# A nanobody against an I9 family protease inhibitor

A tyrosine in a loop of the target, a protease inhibitor I9 family protein from Bacillaceae, lay between helical stretches and offered both an aromatic ring and backbone hydrogen bonding. All structures and changes in binding here were predicted, not measured.

Target sequence: MPTIYVDPLITMNTNEEITLIIHFRTLPAHAAVAIAKSSGYSLSQEKAEQEVEASHLRFRRDVQRFLSEVGIPFKINHIYKTVFNGVSLSIQGNKIPVLLQSPEIAAIYANKEFKINPPYLQY

Starting nanobody: QVQLVESGGGSVQAGGSLRLSCVASGDTSSIYLMGWFRQAPGKEREGVAALLVETSVTYYADSVKGRFTVSLDNAKNTVYLQMNSLKPEDTALYYCAASRTYPSYGLPEKNADYWGQGTQVTVSA

Backbone model:
Amino acid sequence: MPTIYVDPLITMNTNEEITLIIHFRTLPAHAAVAIAKSSGYSLSQEKAEQEVEASHLRFRRDVQRFLSEVGIPFKINHIYKTVFNGVSLSIQGNKIPVLLQSPEIAAIYANKEFKINPPYLQY
Amino acid sequence: QVQLVESGGGSVQAGGSLRLSCVASGDTSSIYLMGWFRQAPGKEREGVAALLVETSVTYYADSVKGRFTVSLDNAKNTVYLQMNSLKPEDTALYYCAASRTYPSYGLPEKNADYWGQGTQVTVSA
Repeated sequence: MPTIYVDPLITMNTNEEITLIIHFRTLPAHAAVAIAKSSGYSLSQEKAEQEVEASHLRFRRDVQRFLSEVGIPFKINHIYKTVFNGVSLSIQGNKIPVLLQSPEIAAIYANKEFKINPPYLQY
Repeated sequence: QVQLVESGGGSVQAGGSLRLSCVASGDTSSIYLMGWFRQAPGKEREGVAALLVETSVTYYADSVKGRFTVSLDNAKNTVYLQMNSLKPEDTALYYCAASRTYPSYGLPEKNADYWGQGTQVTVSA
């Protein structure tokens, strides 16, 4: 079972709204092209972009199934596809465990005010 | 458990075409990629082509790009390898493989969870 990195700054024991930066397991297109090449295959940038789009459709399907259908409010604030692949999403802290059922999620980070990049790829 | 059964191998002259089929059966709902490997005598098995089941995004080894096409008929749980402009160096035992590994970019052999028995392709000069 793949593990999910959870930023220690995230507090789940609250009904307050928390804004998360969510990184998907599906990589942005340039990284996907590079990894395919290292595995002995050609993958065009266009086809890699189709895979990124599919990851967002899968994630939207997951949040509809796990959140909307059981009445849990959320908001997708921003979509990211180039530096990393993911979304910014707001949800009550105590509902985060329900969200983490999505197999698309690799990591979640707190949305910080300071200009310090999250330590992704640091576990 | 997933079973993979290949068919369509045979002998052909250089420049000819063949179409391989691989029928998947069993619990196929967890499969993310399907693809083809080949092994020539005395050589290591190598990836040839692969396809993401959900999106039909395709991956090709450089040696076959432009000559081979991988495709999927989801209604029949069947993946195909159309091989055109065949060369004697394409002579090999061709295997169908499937992977549950997500995400995967191409189909590395270490990610292949299920294998077919292989079907022989022989290309004469």

Numbering is sequential along each chain, not by an antibody scheme. Every mutation was in the nanobody and was made on the incumbent, the best design up to that point.

## Met50, Lys104, Thr105

Methionine in place of Ala50, lysine in place of Ser104 and threonine in place of Tyr105 yielded a much looser predicted binder, with no reliable pose. Tyr105, in CDR3, had packed against target Leu27, Ala32, Ile35 and Ala36 and hydrogen-bonded to the Leu27 backbone. Threonine was probably too short to cover that hydrophobic patch. The other two positions had made little contact.

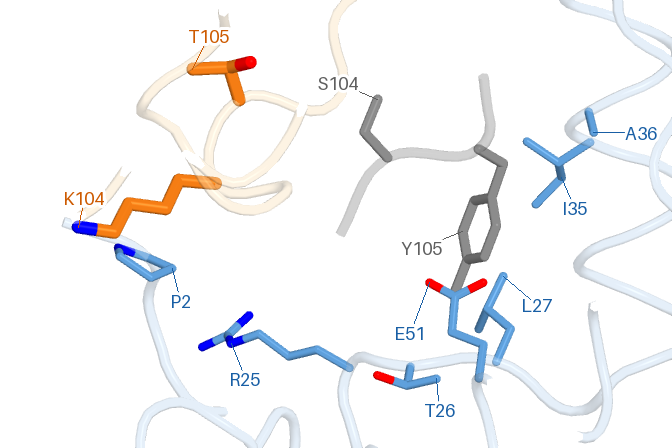
Thr105 and Lys104 laid onto the earlier pose near target Leu27 and Ile35, with old side chains gray, new ones orange and target residues blue. Dashes in these pictures mark polar contacts in a single prediction; a bond that most other predictions lack is treated as absent in the text.

## Tyr54, Phe59, Asn108

With tyrosine in place of Glu54, phenylalanine in place of Tyr59 and asparagine in place of Pro108, predicted binding diminished sharply and the complex became uncertain. Glu54, in CDR2, had formed salt bridges with target Arg58 and Arg61, which neutral tyrosine could not replace. Phenylalanine kept the ring that had rested on target Ala36, Tyr41 and Leu43, making it a less likely cause.

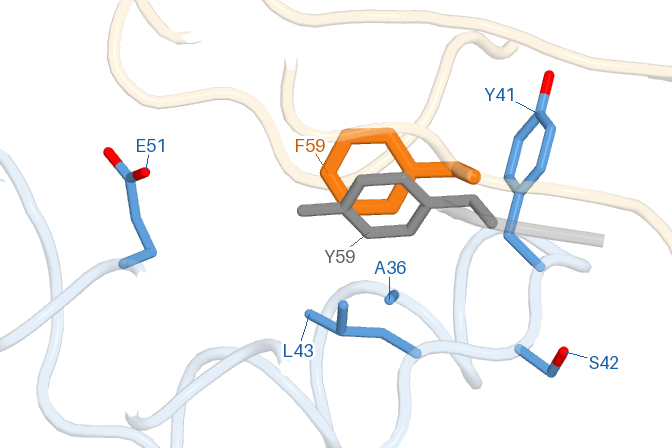
Phenylalanine in place of Tyr59, with target Ala36, Tyr41 and Leu43.

## His105, Phe106, Ala107

For histidine in place of Tyr105, phenylalanine in place of Gly106 and alanine in place of Leu107, the computed call was binding far weaker than the incumbent's. No dependable pose emerged. Histidine offered the hydrophobic patch a smaller, more polar ring, and bulk at 106 may have disturbed the neighboring backbone hydrogen bond from Leu107 to target Tyr41.

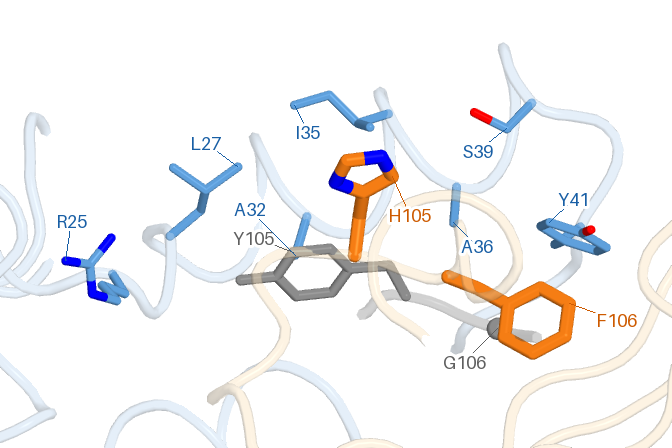
His105 and Phe106, with target Leu27, Ile35 and Tyr41.

## Asp54, Thr57, Asp106

Against the incumbent, aspartate in place of Glu54, threonine in place of Val57 and aspartate in place of Gly106 came out far worse in prediction, without a convincing placement. Aspartate kept the charge at 54 but shortened its reach toward the target's arginines. Threonine added polarity where Val57 had leaned on target Lys47.

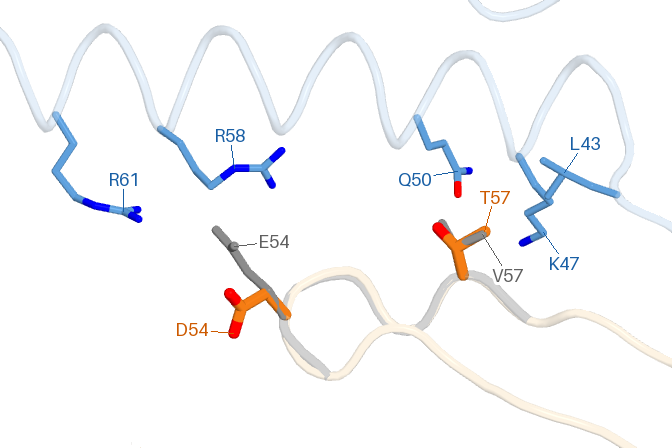
Asp54 and Thr57 laid onto the earlier pose, with target Lys47, Arg58 and Arg61.

## Asp54, Gln57, Thr105

Introducing aspartate in place of Glu54, glutamine in place of Val57 and threonine in place of Tyr105 brought a steep decline in predicted binding and left the pose unresolved. Shortening both the salt-bridging acid and the packing residue at 105 plausibly weakened two separate anchors.

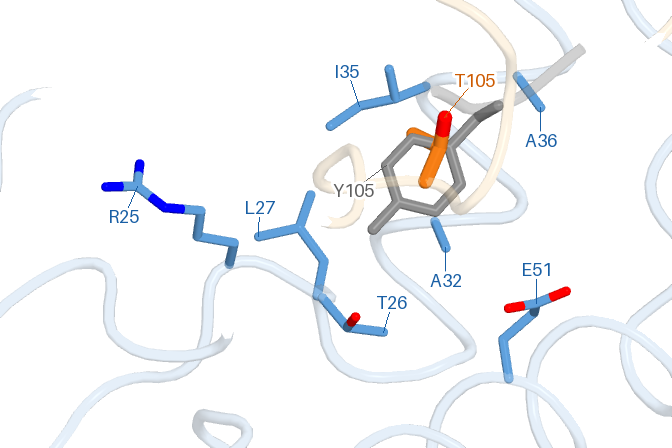
Threonine in place of Tyr105, with target Leu27, Ala32 and Ile35.

## Thr53, Phe59, Asp111

Threonine in place of Val53, phenylalanine in place of Tyr59 and aspartate in place of Asn111 increased predicted affinity, and this design became the incumbent. Phe59 kept the packing on target Ala36, Tyr41 and Leu43, so the hydroxyl appeared dispensable. Positions 53 and 111 made no steady contact before or after, while the binder's Thr55 and Val57 gained packing on target Glu51. CDR2 may have settled differently, but no single mutation could be credited.

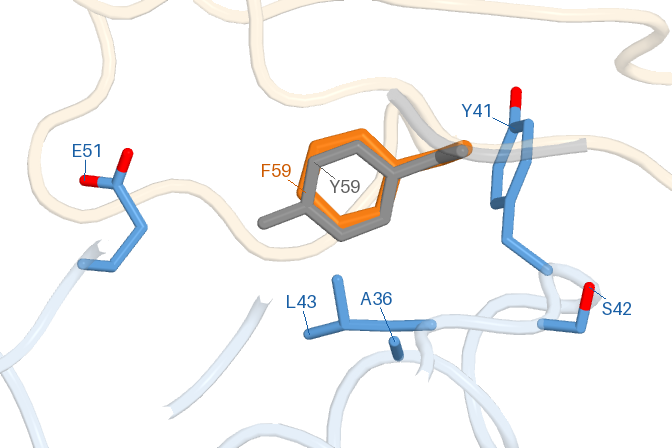
Phenylalanine in place of Tyr59, beside target Ala36, Tyr41 and Leu43.

## Asp54, Lys57, Leu105

Aspartate in place of Glu54, lysine in place of Val57 and leucine in place of Tyr105 gave a far looser modelled binder with no trustworthy pose. Leucine was hydrophobic but lacked tyrosine's flat ring and hydroxyl. Lysine might have paired with target Glu51, but nothing suggested that it offset this loss or the shorter acid facing target Arg58.

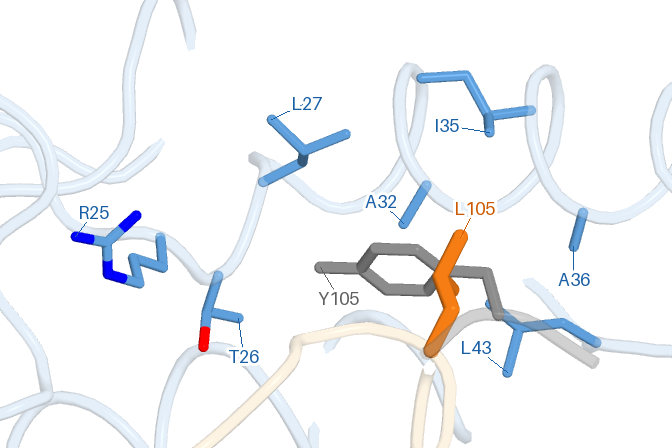
Leucine in place of Tyr105, with target Leu27, Ile35 and Ala36.

## Pro50, Arg106, Ser107

With proline in place of Ala50, arginine in place of Gly106 and serine in place of Leu107, expected binding fell greatly and docking was uncertain. Ala50 and Gly106 had only grazed target Tyr41, and Leu107 had bonded to it through the backbone. Altered backbone shape or crowding therefore seemed likelier than a lost side-chain contact.

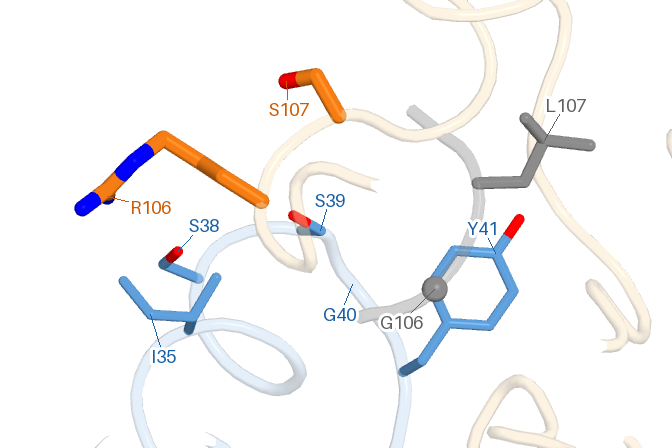
Arg106 and Ser107 laid onto the earlier pose, near target Ser39 and Tyr41.

## Pro57, Tyr58, Ala105

Proline in place of Val57, tyrosine in place of Thr58 and alanine in place of Tyr105 were predicted to weaken binding severely, leaving no credible complex. Alanine removed the ring from the hydrophobic patch. Proline could also have distorted CDR2, where Val57 had touched target Glu51 and Thr58 had brushed target Ser42 and Leu43.

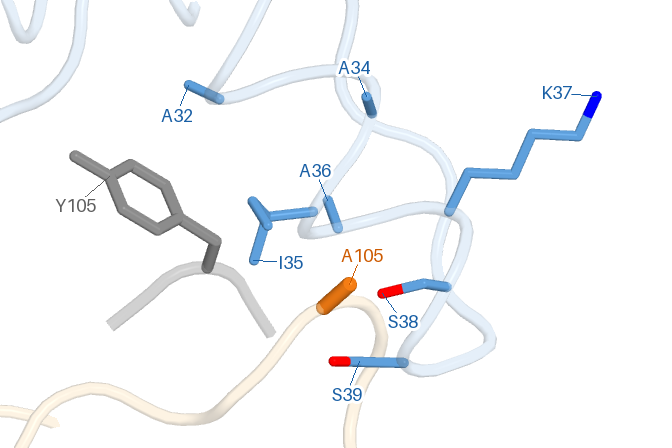
Ala105 laid onto the earlier pose, with target Ala32, Ile35 and Ala36.

## His52, Gln54, Phe106

Compared with the incumbent, histidine in place of Leu52, glutamine in place of Glu54 and phenylalanine in place of Gly106 fared far worse computationally, with no settled pose. Glutamine kept glutamate's length but lacked the charge for the salt bridge to target Arg58. Histidine changed the shape that had packed on target Glu51.

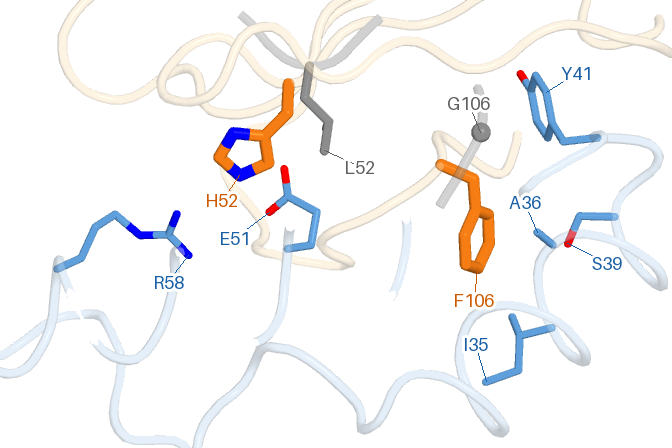
Phe106 and His52, with target Tyr41, Glu51 and Arg58.

## Ile28, Tyr59, Thr103

Introducing isoleucine in place of Thr28, tyrosine in place of Phe59 and threonine in place of Pro103 caused a large predicted decline and an unreliable pose. Pro103 had packed on target Arg25, Thr28 had made no steady contact, and Tyr59 had been accommodated in the starting design. The contacts did not explain so large a drop.

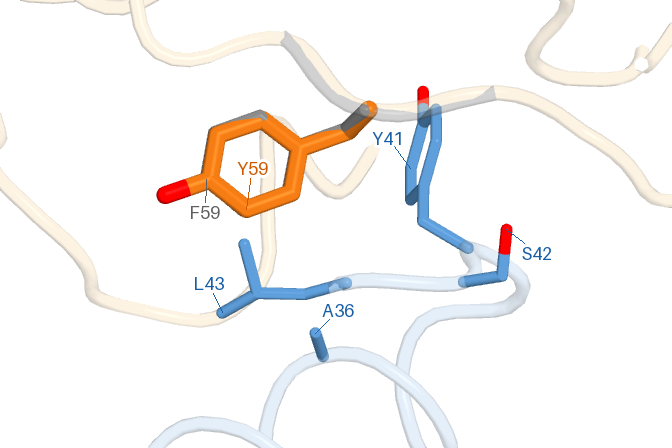
Tyr59 laid onto the earlier pose, with target Ala36, Tyr41 and Leu43.

## Tyr59, Ser103, Arg108

Tyrosine in place of Phe59, serine in place of Pro103 and arginine in place of Pro108 greatly decreased predicted affinity, and no firm placement was found. The prolines had rested on target Arg25 and Ser39, respectively. A long, charged arginine may have fitted poorly beside Ser39, though its effect was not isolated.

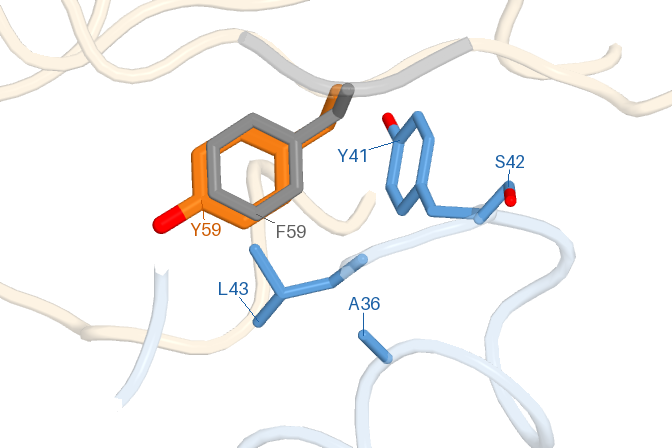
Tyrosine in place of Phe59, with target Tyr41, Ser42 and Leu43.

## Ile55, Lys106, Phe107

Isoleucine in place of Thr55, lysine in place of Gly106 and phenylalanine in place of Leu107 yielded a much looser computed binder whose position was unclear. Isoleucine lacked the hydroxyl with which Thr55 had probably made its hydrogen bond to target Glu51. The other mutations added bulk near target Tyr41.

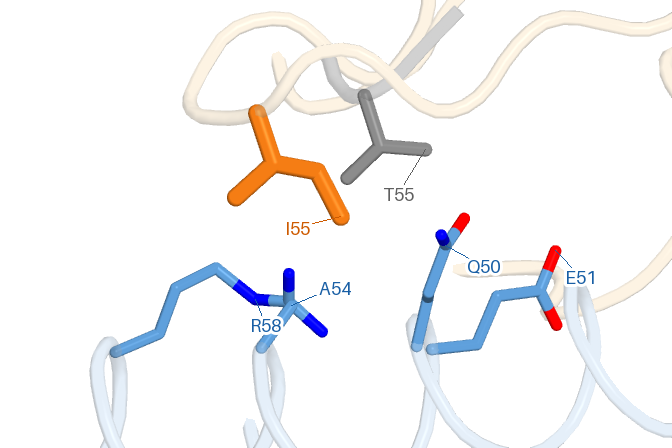
Isoleucine in place of Thr55, with target Gln50, Glu51 and Ala54.

## Ile57, Lys103, Arg105

With isoleucine in place of Val57, lysine in place of Pro103 and arginine in place of Tyr105, modelled binding diminished drastically and the pose was lost. The change at 57 was conservative, but the others would have put positive charge beside target Arg25 and on the hydrophobic patch, both plausibly unfavorable.

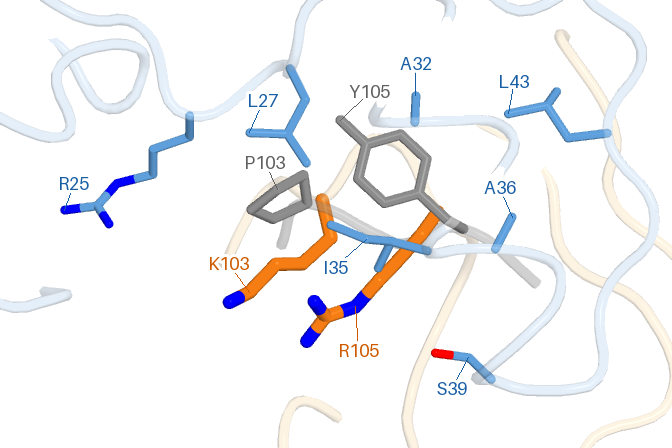
Arg105 and Lys103, with target Arg25, Leu27 and Ile35.

## Tyr59, Arg102, Leu109

For tyrosine in place of Phe59, arginine in place of Tyr102 and leucine in place of Glu109, the prediction was far weaker binding and no reliable complex. Tyr102 had packed on target Arg25 and hydrogen-bonded to target Thr26, Arg58 and Glu104. An arginine between two target arginines probably met repulsion. Glu109 had made no steady contact.

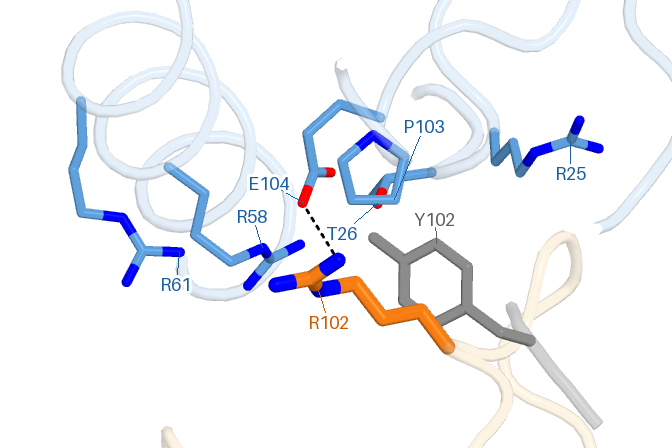
Arginine in place of Tyr102, with target Arg25, Thr26, Arg58 and Glu104.

## Asp56, Ser103, Gln108

Aspartate in place of Ser56, serine in place of Pro103 and glutamine in place of Pro108 came out far better in predicted binding, making this design the incumbent. Gln108 hydrogen-bonded to target Ser39, where proline had only packed. Position 103 let go of target Arg25, which the binder's Tyr32, in CDR1, now packed against and hydrogen-bonded to. The binder's Tyr102 also gained packing on target Thr26, while Asp56 made no steady contact.

Thr55 and Val57 lost their packing on target Glu51, and Phe59 left target Ala36. The new polar contacts may have outweighed these losses. Ser103 had also appeared in a much poorer design, so the gain could only be assigned to the combination.

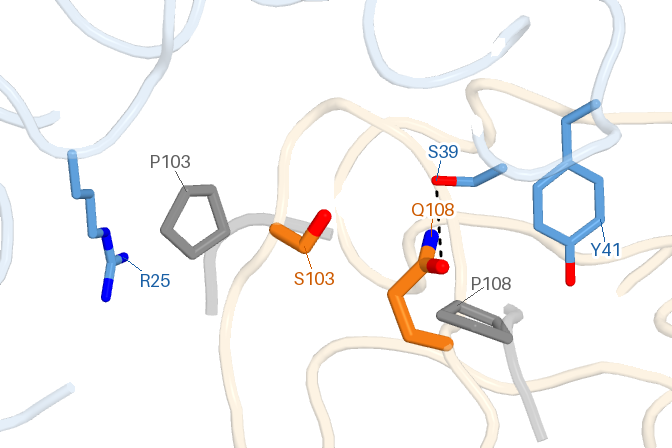
Gln108 and Ser103, with target Arg25, Ser39 and Tyr41.

## Asp32, Arg52, Glu107

Introducing aspartate in place of Tyr32, arginine in place of Leu52 and glutamate in place of Leu107 brought a steep predicted decline, with no dependable pose. On paper, Asp32 complemented target Arg25 and Arg52 complemented target Glu51. Both replaced side chains that had packed on those residues, suggesting that opposite charge could not substitute for fit, though Glu107 may also have contributed.

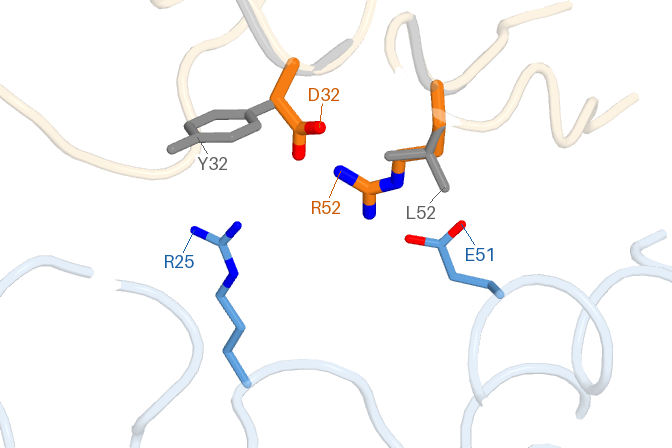
Asp32 and Arg52 laid onto the earlier pose, with target Arg25 and Glu51.

## Trp32, Thr52, Val59

Tryptophan in place of Tyr32, threonine in place of Leu52 and valine in place of Phe59 sharply decreased expected affinity and left the complex undefined. Tryptophan lacked tyrosine's hydroxyl for target Arg25. The smaller threonine and valine probably reached less well toward target Glu51 and toward target Tyr41 and Leu43, respectively.

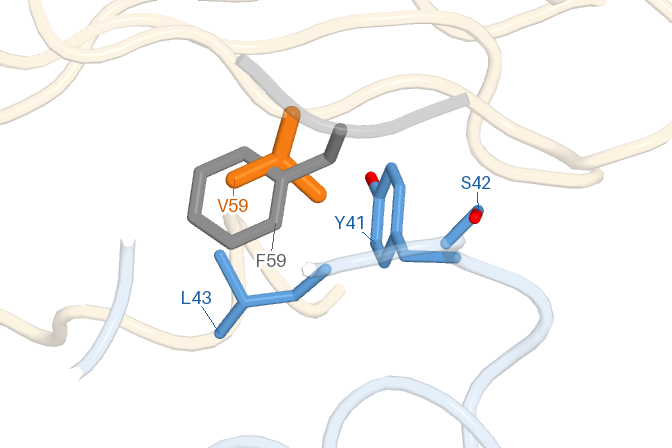
Valine in place of Phe59, with target Tyr41, Ser42 and Leu43.

## What the predictions favored

The best design carried Thr53, Asp56, Phe59, Ser103, Gln108 and Asp111. Its predicted binding was far better than the starting nanobody's, and its interface was modelled with confidence.

Final sequence: QVQLVESGGGSVQAGGSLRLSCVASGDTSSIYLMGWFRQAPGKEREGVAALLTETDVTFYADSVKGRFTVSLDNAKNTVYLQMNSLKPEDTALYYCAASRTYSSYGLQEKDADYWGQGTQVTVSA

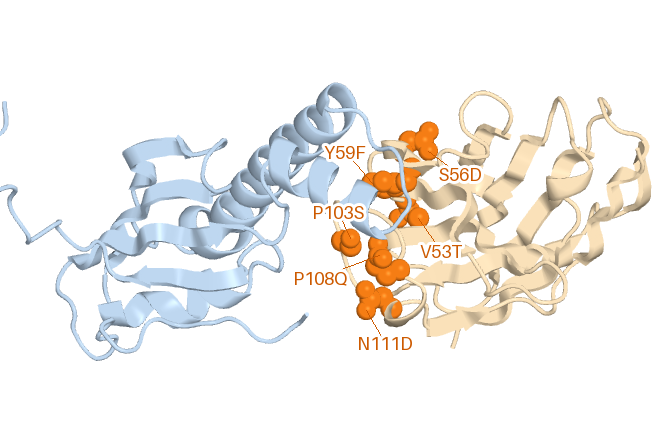
The final complex, target pale blue and binder pale orange, with side chains that differ from the start as orange spheres.

Mutations always came in threes, so preferences at single positions remained inferences. The predictions favored aromatic rings at four binder positions: Tyr105 on target Leu27, Ala32, Ile35 and Ala36; Phe59 on target Tyr41 and Leu43; Tyr102 on target Arg25 and Thr26; and Tyr32 on target Arg25.

Around these, they favored a full-length acid at 54 for target Arg58, Leu52 and Thr55 against target Glu51, and Val57 against target Lys47. Small polar Ser104 bonded to the target's Leu27 backbone, and neutral Gln108 to its Ser39. The binder's Tyr60 and Lys65 held target Ser42, and the Leu107 backbone held target Tyr41.

The predictions argued against replacing Tyr105, shortening or neutralizing Glu54, putting any side chain on Gly106, or bringing positive charge near target Arg25.